# Nanobody design against UPF0250 protein Thpro_021183

Target, UPF0250 protein Thpro_021183 from Pseudomonadota: MSDREQDGAETSFEFPCRFPIKVFGPAVPEFRGRVLALIREHAATVDDDAVRENLSRGGRYLSLTVTIEATDRAQLDAIYRALTACELVTMAL

Starting nanobody, numbered sequentially along the chain: QVQLQESGGGLVQAGDSLRLSCAASGRTFFVKMYGWFRQAPGKEREFVAGIRWSDGSTHYADFVKGRFTISRDNVKNTVYLQMNSLKPEDTAVYYCAALLTPFNSVRAKDFYYWGQGTQVTVSS

The predicted pose of the binder on its target:
Amino acid sequence: MSDREQDGAETSFEFPCRFPIKVFGPAVPEFRGRVLALIREHAATVDDDAVRENLSRGGRYLSLTVTIEATDRAQLDAIYRALTACELVTMAL
Amino acid sequence: QVQLQESGGGLVQAGDSLRLSCAASGRTFFVKMYGWFRQAPGKEREFVAGIRWSDGSTHYADFVKGRFTISRDNVKNTVYLQMNSLKPEDTAVYYCAALLTPFNSVRAKDFYYWGQGTQVTVSS
């Protein structure tokens, strides 16, 4: 690894960028709406067609992939903090 | 809801080695990167080393490159800092911290969860 990667041990995203947020939780009716509401507090232009939904093999868990146009690092930080605080969310990638 | 507990600090002589441990519990699946920071008296917390959980890639501050190694045990949810060739200027409280976003960072303000710290004192 170069010395520059150590100094920039910060991800070098170029904003704006398309960023997929993958969120996991129980397959309950309110999961999708709760996750989208949290993300939309910080990324207001997320359309329903930017959401991909997958059900686990046993049907108990749901993953949502929500692709946003990320505008800066602070926006993504706020989104991930909100997802981490949500009791319905079990994991966010 | 991530809890971090450091251990392994102590009093050693210059040139000695120490291994710090950081045990993570709670909602650890949310953590993207663990970092070690240190704070000497009268100074601000400074980044020492970090490890990204997904791929195990590591990052080091310039001042500790070559002497310290960060590593992990995925089964124990534990992060380690192996500190070799310790110097008196390494004397500090060492903190483990957890970052929740998909970005690597060296800034303390970007790490959301923190341990209580473990004292490392290096005498000459």

All structures and effects here are computed predictions, with no laboratory measurement behind them.

## The middle of CDR3

Trial 1 changes the binder's Pro102 to Phe and Ser105 to Gln, and predicted binding is greatly reduced. In the parent sequence, Pro102 rests against target Phe19 and Tyr80, while Ser105 makes a backbone hydrogen bond with target Ala9. The variant cannot be placed reliably. Either larger side chain could crowd the loop.

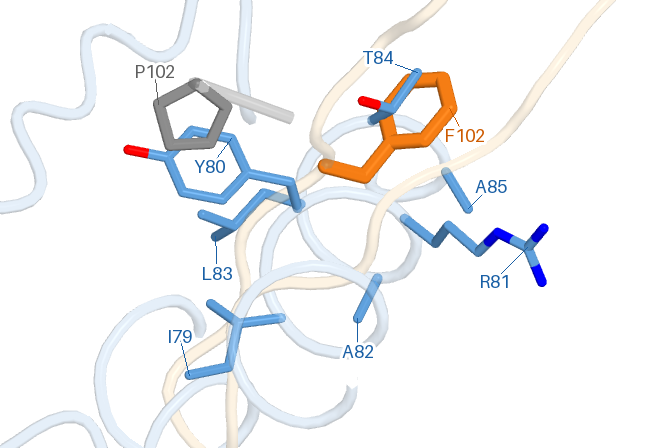
Pro102 to Phe, overlaid on the earlier pose near target Tyr80 and Thr84, with the old side chain gray, the new one orange and target residues blue. Each close-up shows one of several predicted models, with close polar atoms joined by dashes; some don't hold up in repeat predictions, and the text doesn't count them.

Trial 2, Ser105 to Gly, is predicted to weaken binding. Glycine could in principle keep the backbone bond to target Ala9, yet no dependable pose emerges. Its flexibility may loosen the loop that presents this bond.

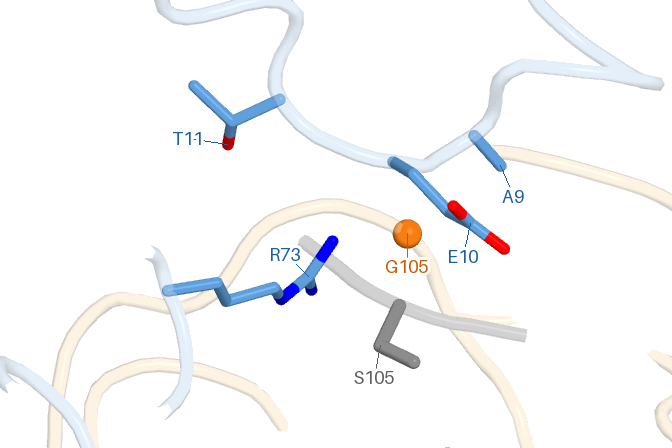
Ser105 to Gly, overlaid on the earlier pose near target Ala9, Glu10 and Thr11.

With Phe103 to Ser in trial 3, the modelled interface deteriorates. The ring lies against target Thr11, Phe13, Arg73 and Leu76, bridging a loop and a helix. Serine probably offers too little to replace that packing, and the binder's position becomes uncertain.

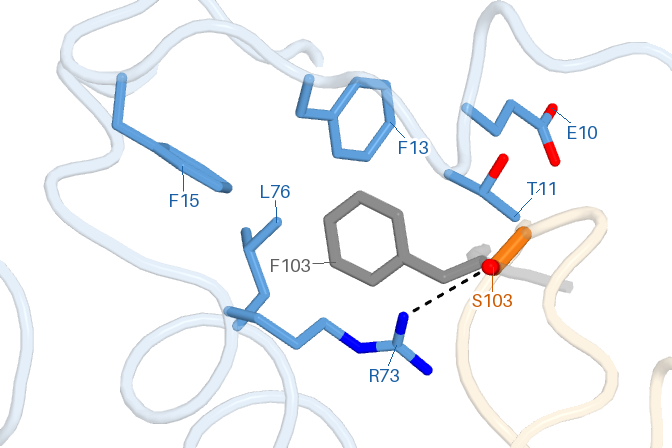
Phe103 to Ser beside target Thr11, Phe13, Arg73 and Leu76.

## CDR1 and the flanks of CDR3

Trial 4 pairs Lys32 to Arg with Thr101 to Ile and is computed to be strongly unfavorable. In CDR1, Lys32 hydrogen-bonds to the backbone of target Ala92 and touches Leu93. In CDR3, Thr101 meets target Asp77 and Tyr80. Both replacements add bulk, but without a reliable pose this trial cannot separate their effects.

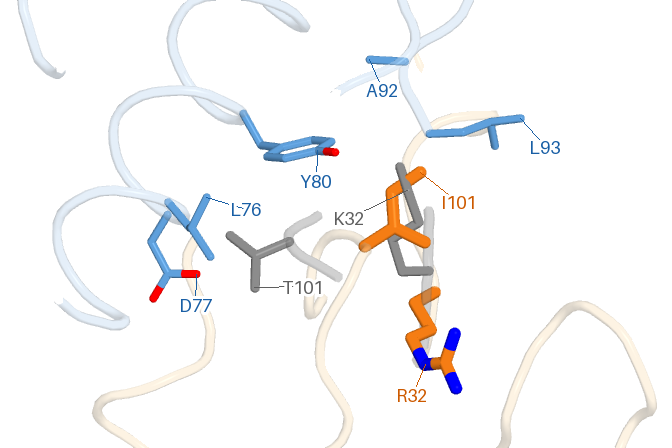
Thr101 to Ile and Lys32 to Arg, with target Asp77, Tyr80, Ala92 and Leu93.

In trial 5, Val31 to Ile and Tyr112 to Ser, predicted binding is improved. Position 31 makes no consistent target contact in either form, and Ser112 touches target Arg81 as the tyrosine does. Elsewhere, the binder's Gln1 now reaches target Ala85 and Leu100 reaches target Tyr80. The smaller serine may let the binder settle closer, though neither replacement is tested alone. Both enter the parent sequence.

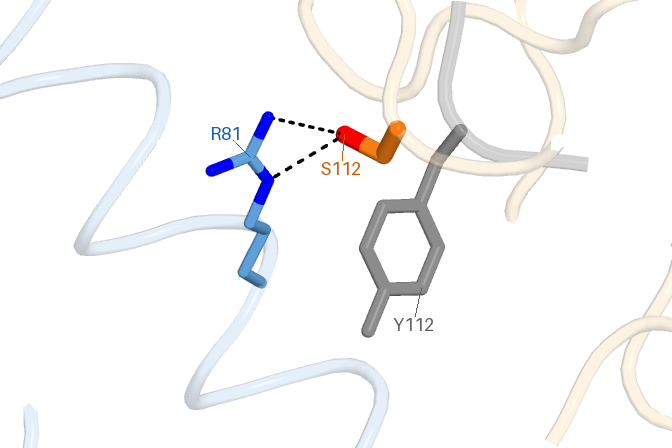
Tyr112 to Ser next to target Arg81.

Trial 6 makes Phe29 to Ser and Phe111 to Tyr, and the modelled interface improves. Phe29 only grazes target Thr90 and Met91, Ser29 grazes just Thr90, and position 111 has no lasting contact before or after. The contacts do not explain the gain. Both replacements are carried forward.

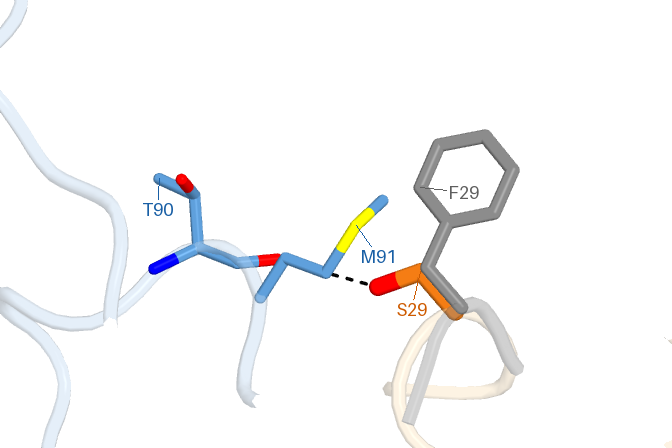
Phe29 to Ser near target Thr90 and Met91.

Trial 7, Leu100 to Lys with Ser112 to Gly, is predicted to destabilize the complex severely. In the parent sequence, Leu100 lies along target Tyr80, Arg81 and Thr84, and Ser112 now hydrogen-bonds to that arginine. The variant has no trustworthy pose. Lysine would bring like charge near target Arg81 and glycine removes the serine hydroxyl, so either could contribute.

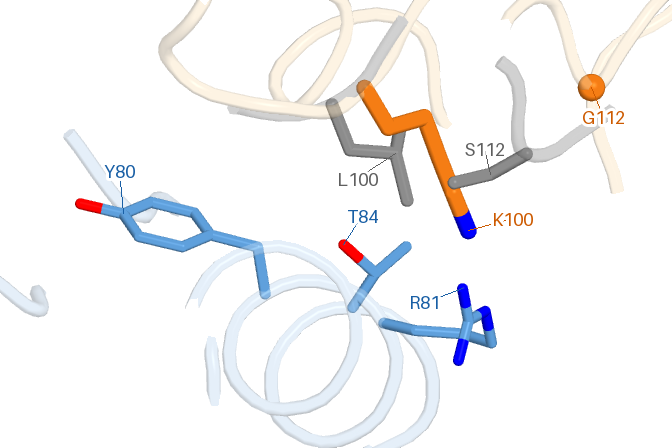
Leu100 to Lys and Ser112 to Gly, with target Tyr80, Arg81 and Thr84.

## CDR3 between the target's helix and N-terminal loop

Trial 8 changes Thr101 to Pro and Pro102 to Gly, and predicted binding is sharply reduced. The original pair covers target Asp77, Tyr80 and Phe19, whereas the variant finds no convincing placement. Moving the rigid proline and putting a flexible glycine after it probably reshapes the loop.

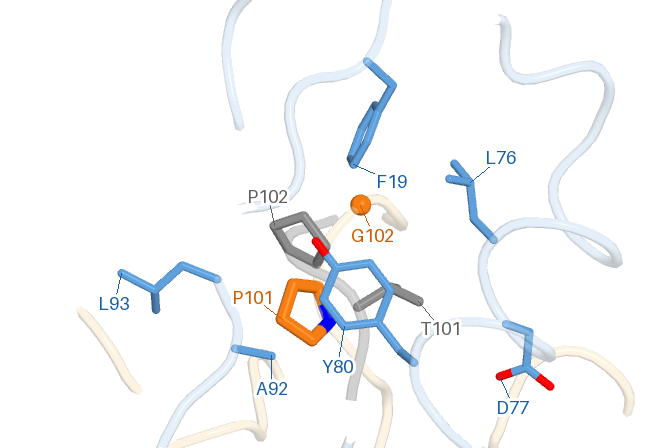
Thr101 to Pro and Pro102 to Gly, with target Phe19, Asp77 and Tyr80.

Leu100 to Ala, in trial 9, is computed to be highly unfavorable. Leucine covers target Tyr80, Arg81 and Thr84, while alanine only brushes Tyr80 and Thr84. As the sole replacement, it suggests that this helix face needs a side chain long enough to pack against it.

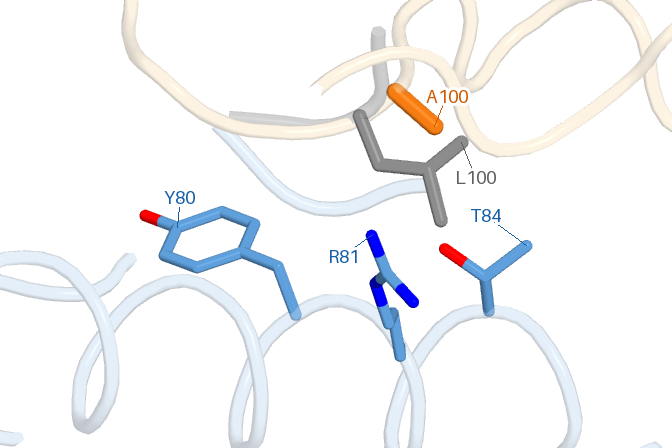
Leu100 to Ala facing target Tyr80, Arg81 and Thr84.

Trial 10 makes Thr101 to Ile alone and is predicted to strengthen binding. Threonine touches target Asp77 and Tyr80, whereas isoleucine contacts Arg73, Leu76 and Asp77. It keeps threonine's branched shape and adds nonpolar surface, which plausibly suits target Leu76. The binder's Ser112 also gains a hydrogen bond to target Asp77, and the binder's Asp110 no longer sits near that like charge. Ile101 joins the parent sequence. This points to Arg32 as the likely problem in trial 4, although the background differs.

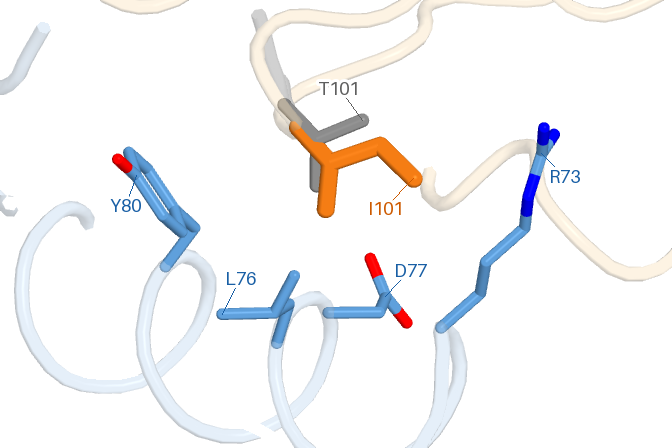
Thr101 to Ile among target Arg73, Leu76, Asp77 and Tyr80.

With Ser105 to Phe in trial 11, the modelled interface deteriorates badly. The ring rests on target Gly8, and the backbone bond to target Ala9 disappears. New contacts form elsewhere, but the binder's His59, Ile101 and Pro102 lose target Ala9, Asp77 and Phe19, respectively. Together with the glycine result, this suggests that position 105 needs to be small without being too flexible.

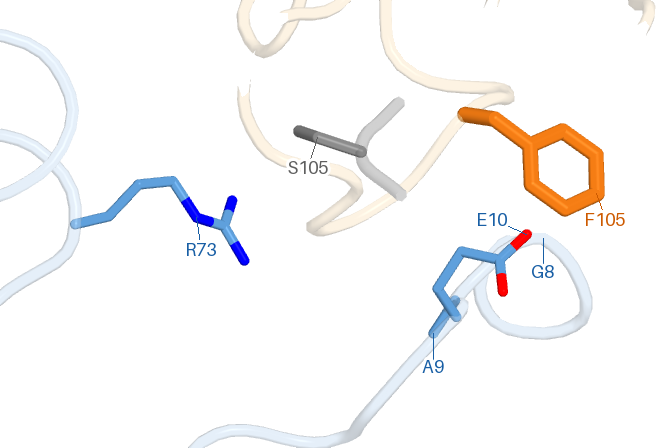
Ser105 to Phe beside target Gly8, Ala9 and Glu10.

Trial 12 combines Pro102 to Ile with Phe103 to Asp, and predicted binding is essentially unchanged. Ile102 gives up target Phe19 and Tyr80 and only skims Phe13. Asp103 loses the ring's contacts with target Phe15, Phe19 and Leu76, but hydrogen-bonds to Thr11 and Ser12 and forms a salt bridge with Arg73. These polar contacts may offset the lost packing, using a charge that serine lacks in trial 3. The parent sequence stays as it is.

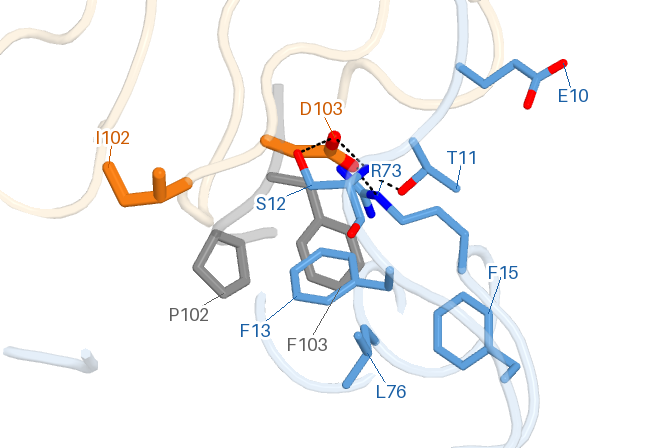
Phe103 to Asp and Pro102 to Ile, with target Thr11, Ser12, Phe13 and Arg73.

Trial 13, Ile101 to Pro with Ser112 to Leu, is predicted to weaken binding greatly. Pro101 meets target Tyr80 and Leu93 instead of Arg73, Leu76 and Asp77. Leu112 still touches target Arg81 but cannot make serine's hydrogen bond to Asp77. The binder shifts, and its Lys32 loses the bond to target Ala92. Proline may distort the loop, though it again comes with a second replacement.

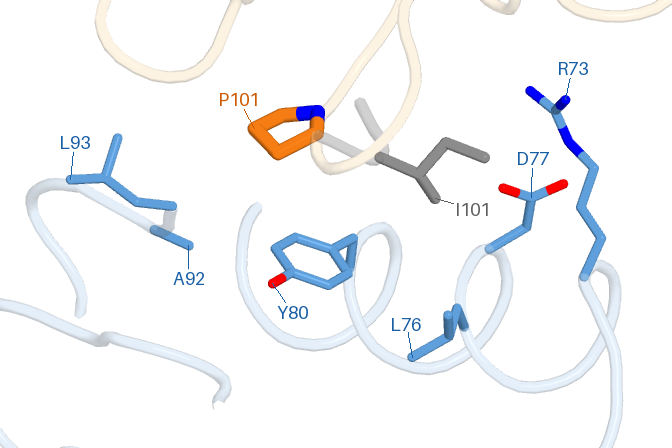
Ile101 to Pro, with target Arg73, Leu76, Asp77, Tyr80 and Leu93.

## CDR1 at the target's C-terminal region, with CDR3

Trial 14 makes Arg27 to Gln and Phe103 to Tyr, and predicted binding is much reduced. Arg27 hydrogen-bonds to the backbone of target Thr84, Cys86 and Val89, where a helix ends and exposed carbonyls suit a positive group. Glutamine is shorter and neutral, while tyrosine brings a hydroxyl toward target Phe13, Phe15, Phe19 and Leu76. No reliable pose remains to distinguish these possible costs.

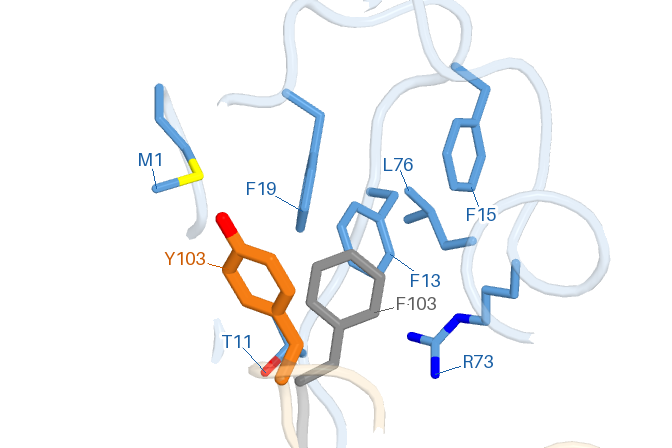
Phe103 to Tyr among target Phe13, Phe15, Phe19 and Leu76.

Arg27 to Ala and Tyr111 to Ser, in trial 15, are computed to be very unfavorable. The binder adopts a different pose, in which neither new residue holds a target contact. Tyr111 only grazes target Arg81 in the parent sequence, so losing Arg27's hydrogen bonds is the likelier cause, though it is not isolated.

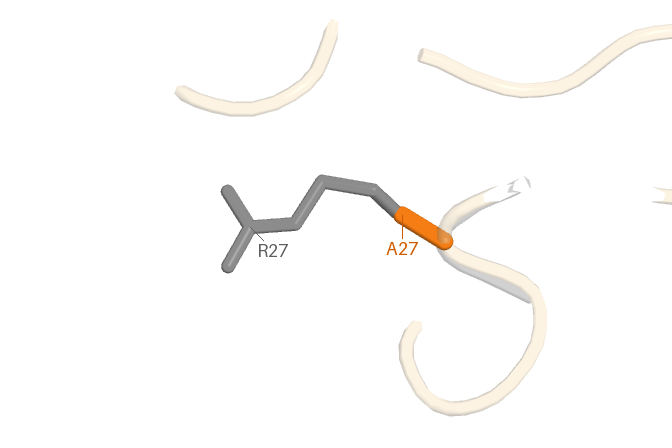
Arg27 to Ala, with the old binder overlaid on the new pose and no target residue near enough to draw.

Trial 16, Ser29 to Pro with Tyr111 to Lys, is predicted to destabilize the complex substantially. The binder docks differently, and Pro29 loses serine's faint contact with target Thr90. Lys111 leaves target Arg81 to lie against Phe19, Tyr80 and Leu93, bonding to the backbone of Pro20 and Leu93. These new contacts apparently do not make up for the original arrangement.

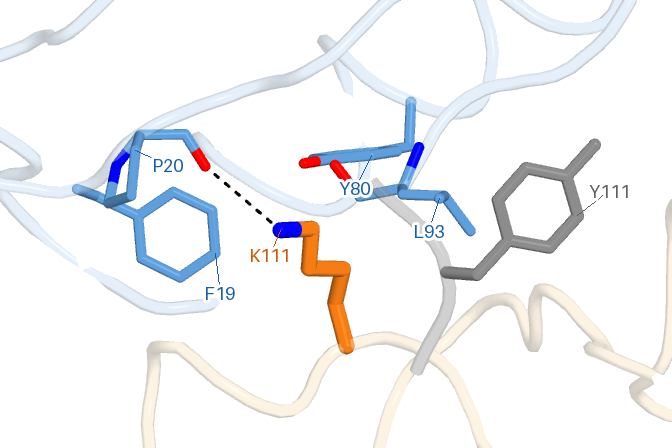
Tyr111 to Lys near target Phe19, Pro20, Tyr80 and Leu93, with the old binder overlaid on the new pose.

In trial 17, Ser29 to Pro and Leu100 to Phe, the modelled interface deteriorates markedly. Pro29 skims target Thr90 and Met91, while Phe100 contacts target Thr84 in place of leucine's Tyr80 and Arg81. The binder's Ile101 loses target Leu76, and Ser112 loses its bond to target Asp77. The ring may fit the helix poorly, or proline may strain CDR1.

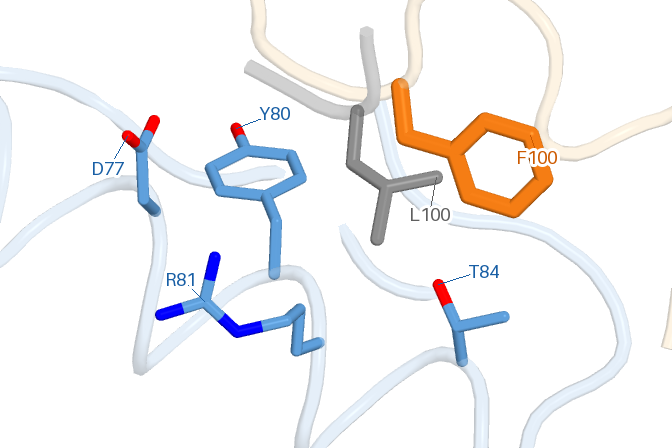
Leu100 to Phe, with target Tyr80, Arg81 and Thr84.

## Charged residues of CDR3

Trial 18 changes Arg107 to Ser and Asp110 to Thr, and predicted binding is reduced. Ser107 removes a positive charge near target Arg73 and just brushes target Glu10. Thr110 removes a negative charge near that glutamate, but trades a salt bridge with target Arg73 for simple contact. The lost bridge may outweigh the relief from both repulsions.

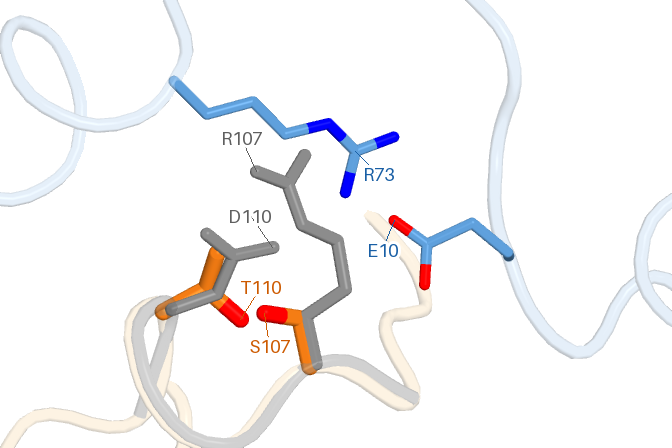
Asp110 to Thr and Arg107 to Ser, with target Glu10 and Arg73.

## The whole interface

The best design comes from trial 10 and carries Phe29 to Ser, Val31 to Ile, Thr101 to Ile, Phe111 to Tyr and Tyr112 to Ser. Its interface is confidently modelled, and its predicted binding is much improved over the start.

Final sequence: QVQLQESGGGLVQAGDSLRLSCAASGRTSFIKMYGWFRQAPGKEREFVAGIRWSDGSTHYADFVKGRFTISRDNVKNTVYLQMNSLKPEDTAVYYCAALLIPFNSVRAKDYSYWGQGTQVTVSS

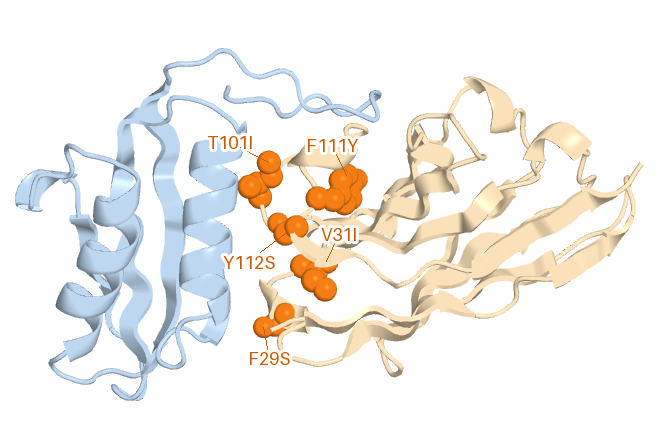
The final complex, with the target pale blue, the binder pale orange and side chains that differ from the start as orange spheres.

Along the target helix from Arg73 to Thr84, the predictions favor branched nonpolar side chains, namely the binder's Leu100 and Ile101, followed by Pro102 against target Phe19 and Tyr80. Position 103 works as phenylalanine in the neighboring hydrophobic patch, or comparably as aspartate reaching target Arg73 when paired with Ile102. The target's N-terminal loop is held largely by backbone hydrogen bonds from binder positions 104 to 106, with serine preferred at 105.

The favored design also keeps Asp110 opposite target Arg73 and a small polar Ser112 by target Asp77 and Arg81. In CDR1, Arg27 and Lys32 bond to the target's C-terminal backbone, with the untested Phe30 packed on the same stretch.

The predictions argue against alanine at 100, serine at 103, and glycine or bulky residues at 105. On evidence from paired replacements only, they also discourage proline at 29 or 101, lysine or phenylalanine at 100, and replacing Arg27 or Lys32.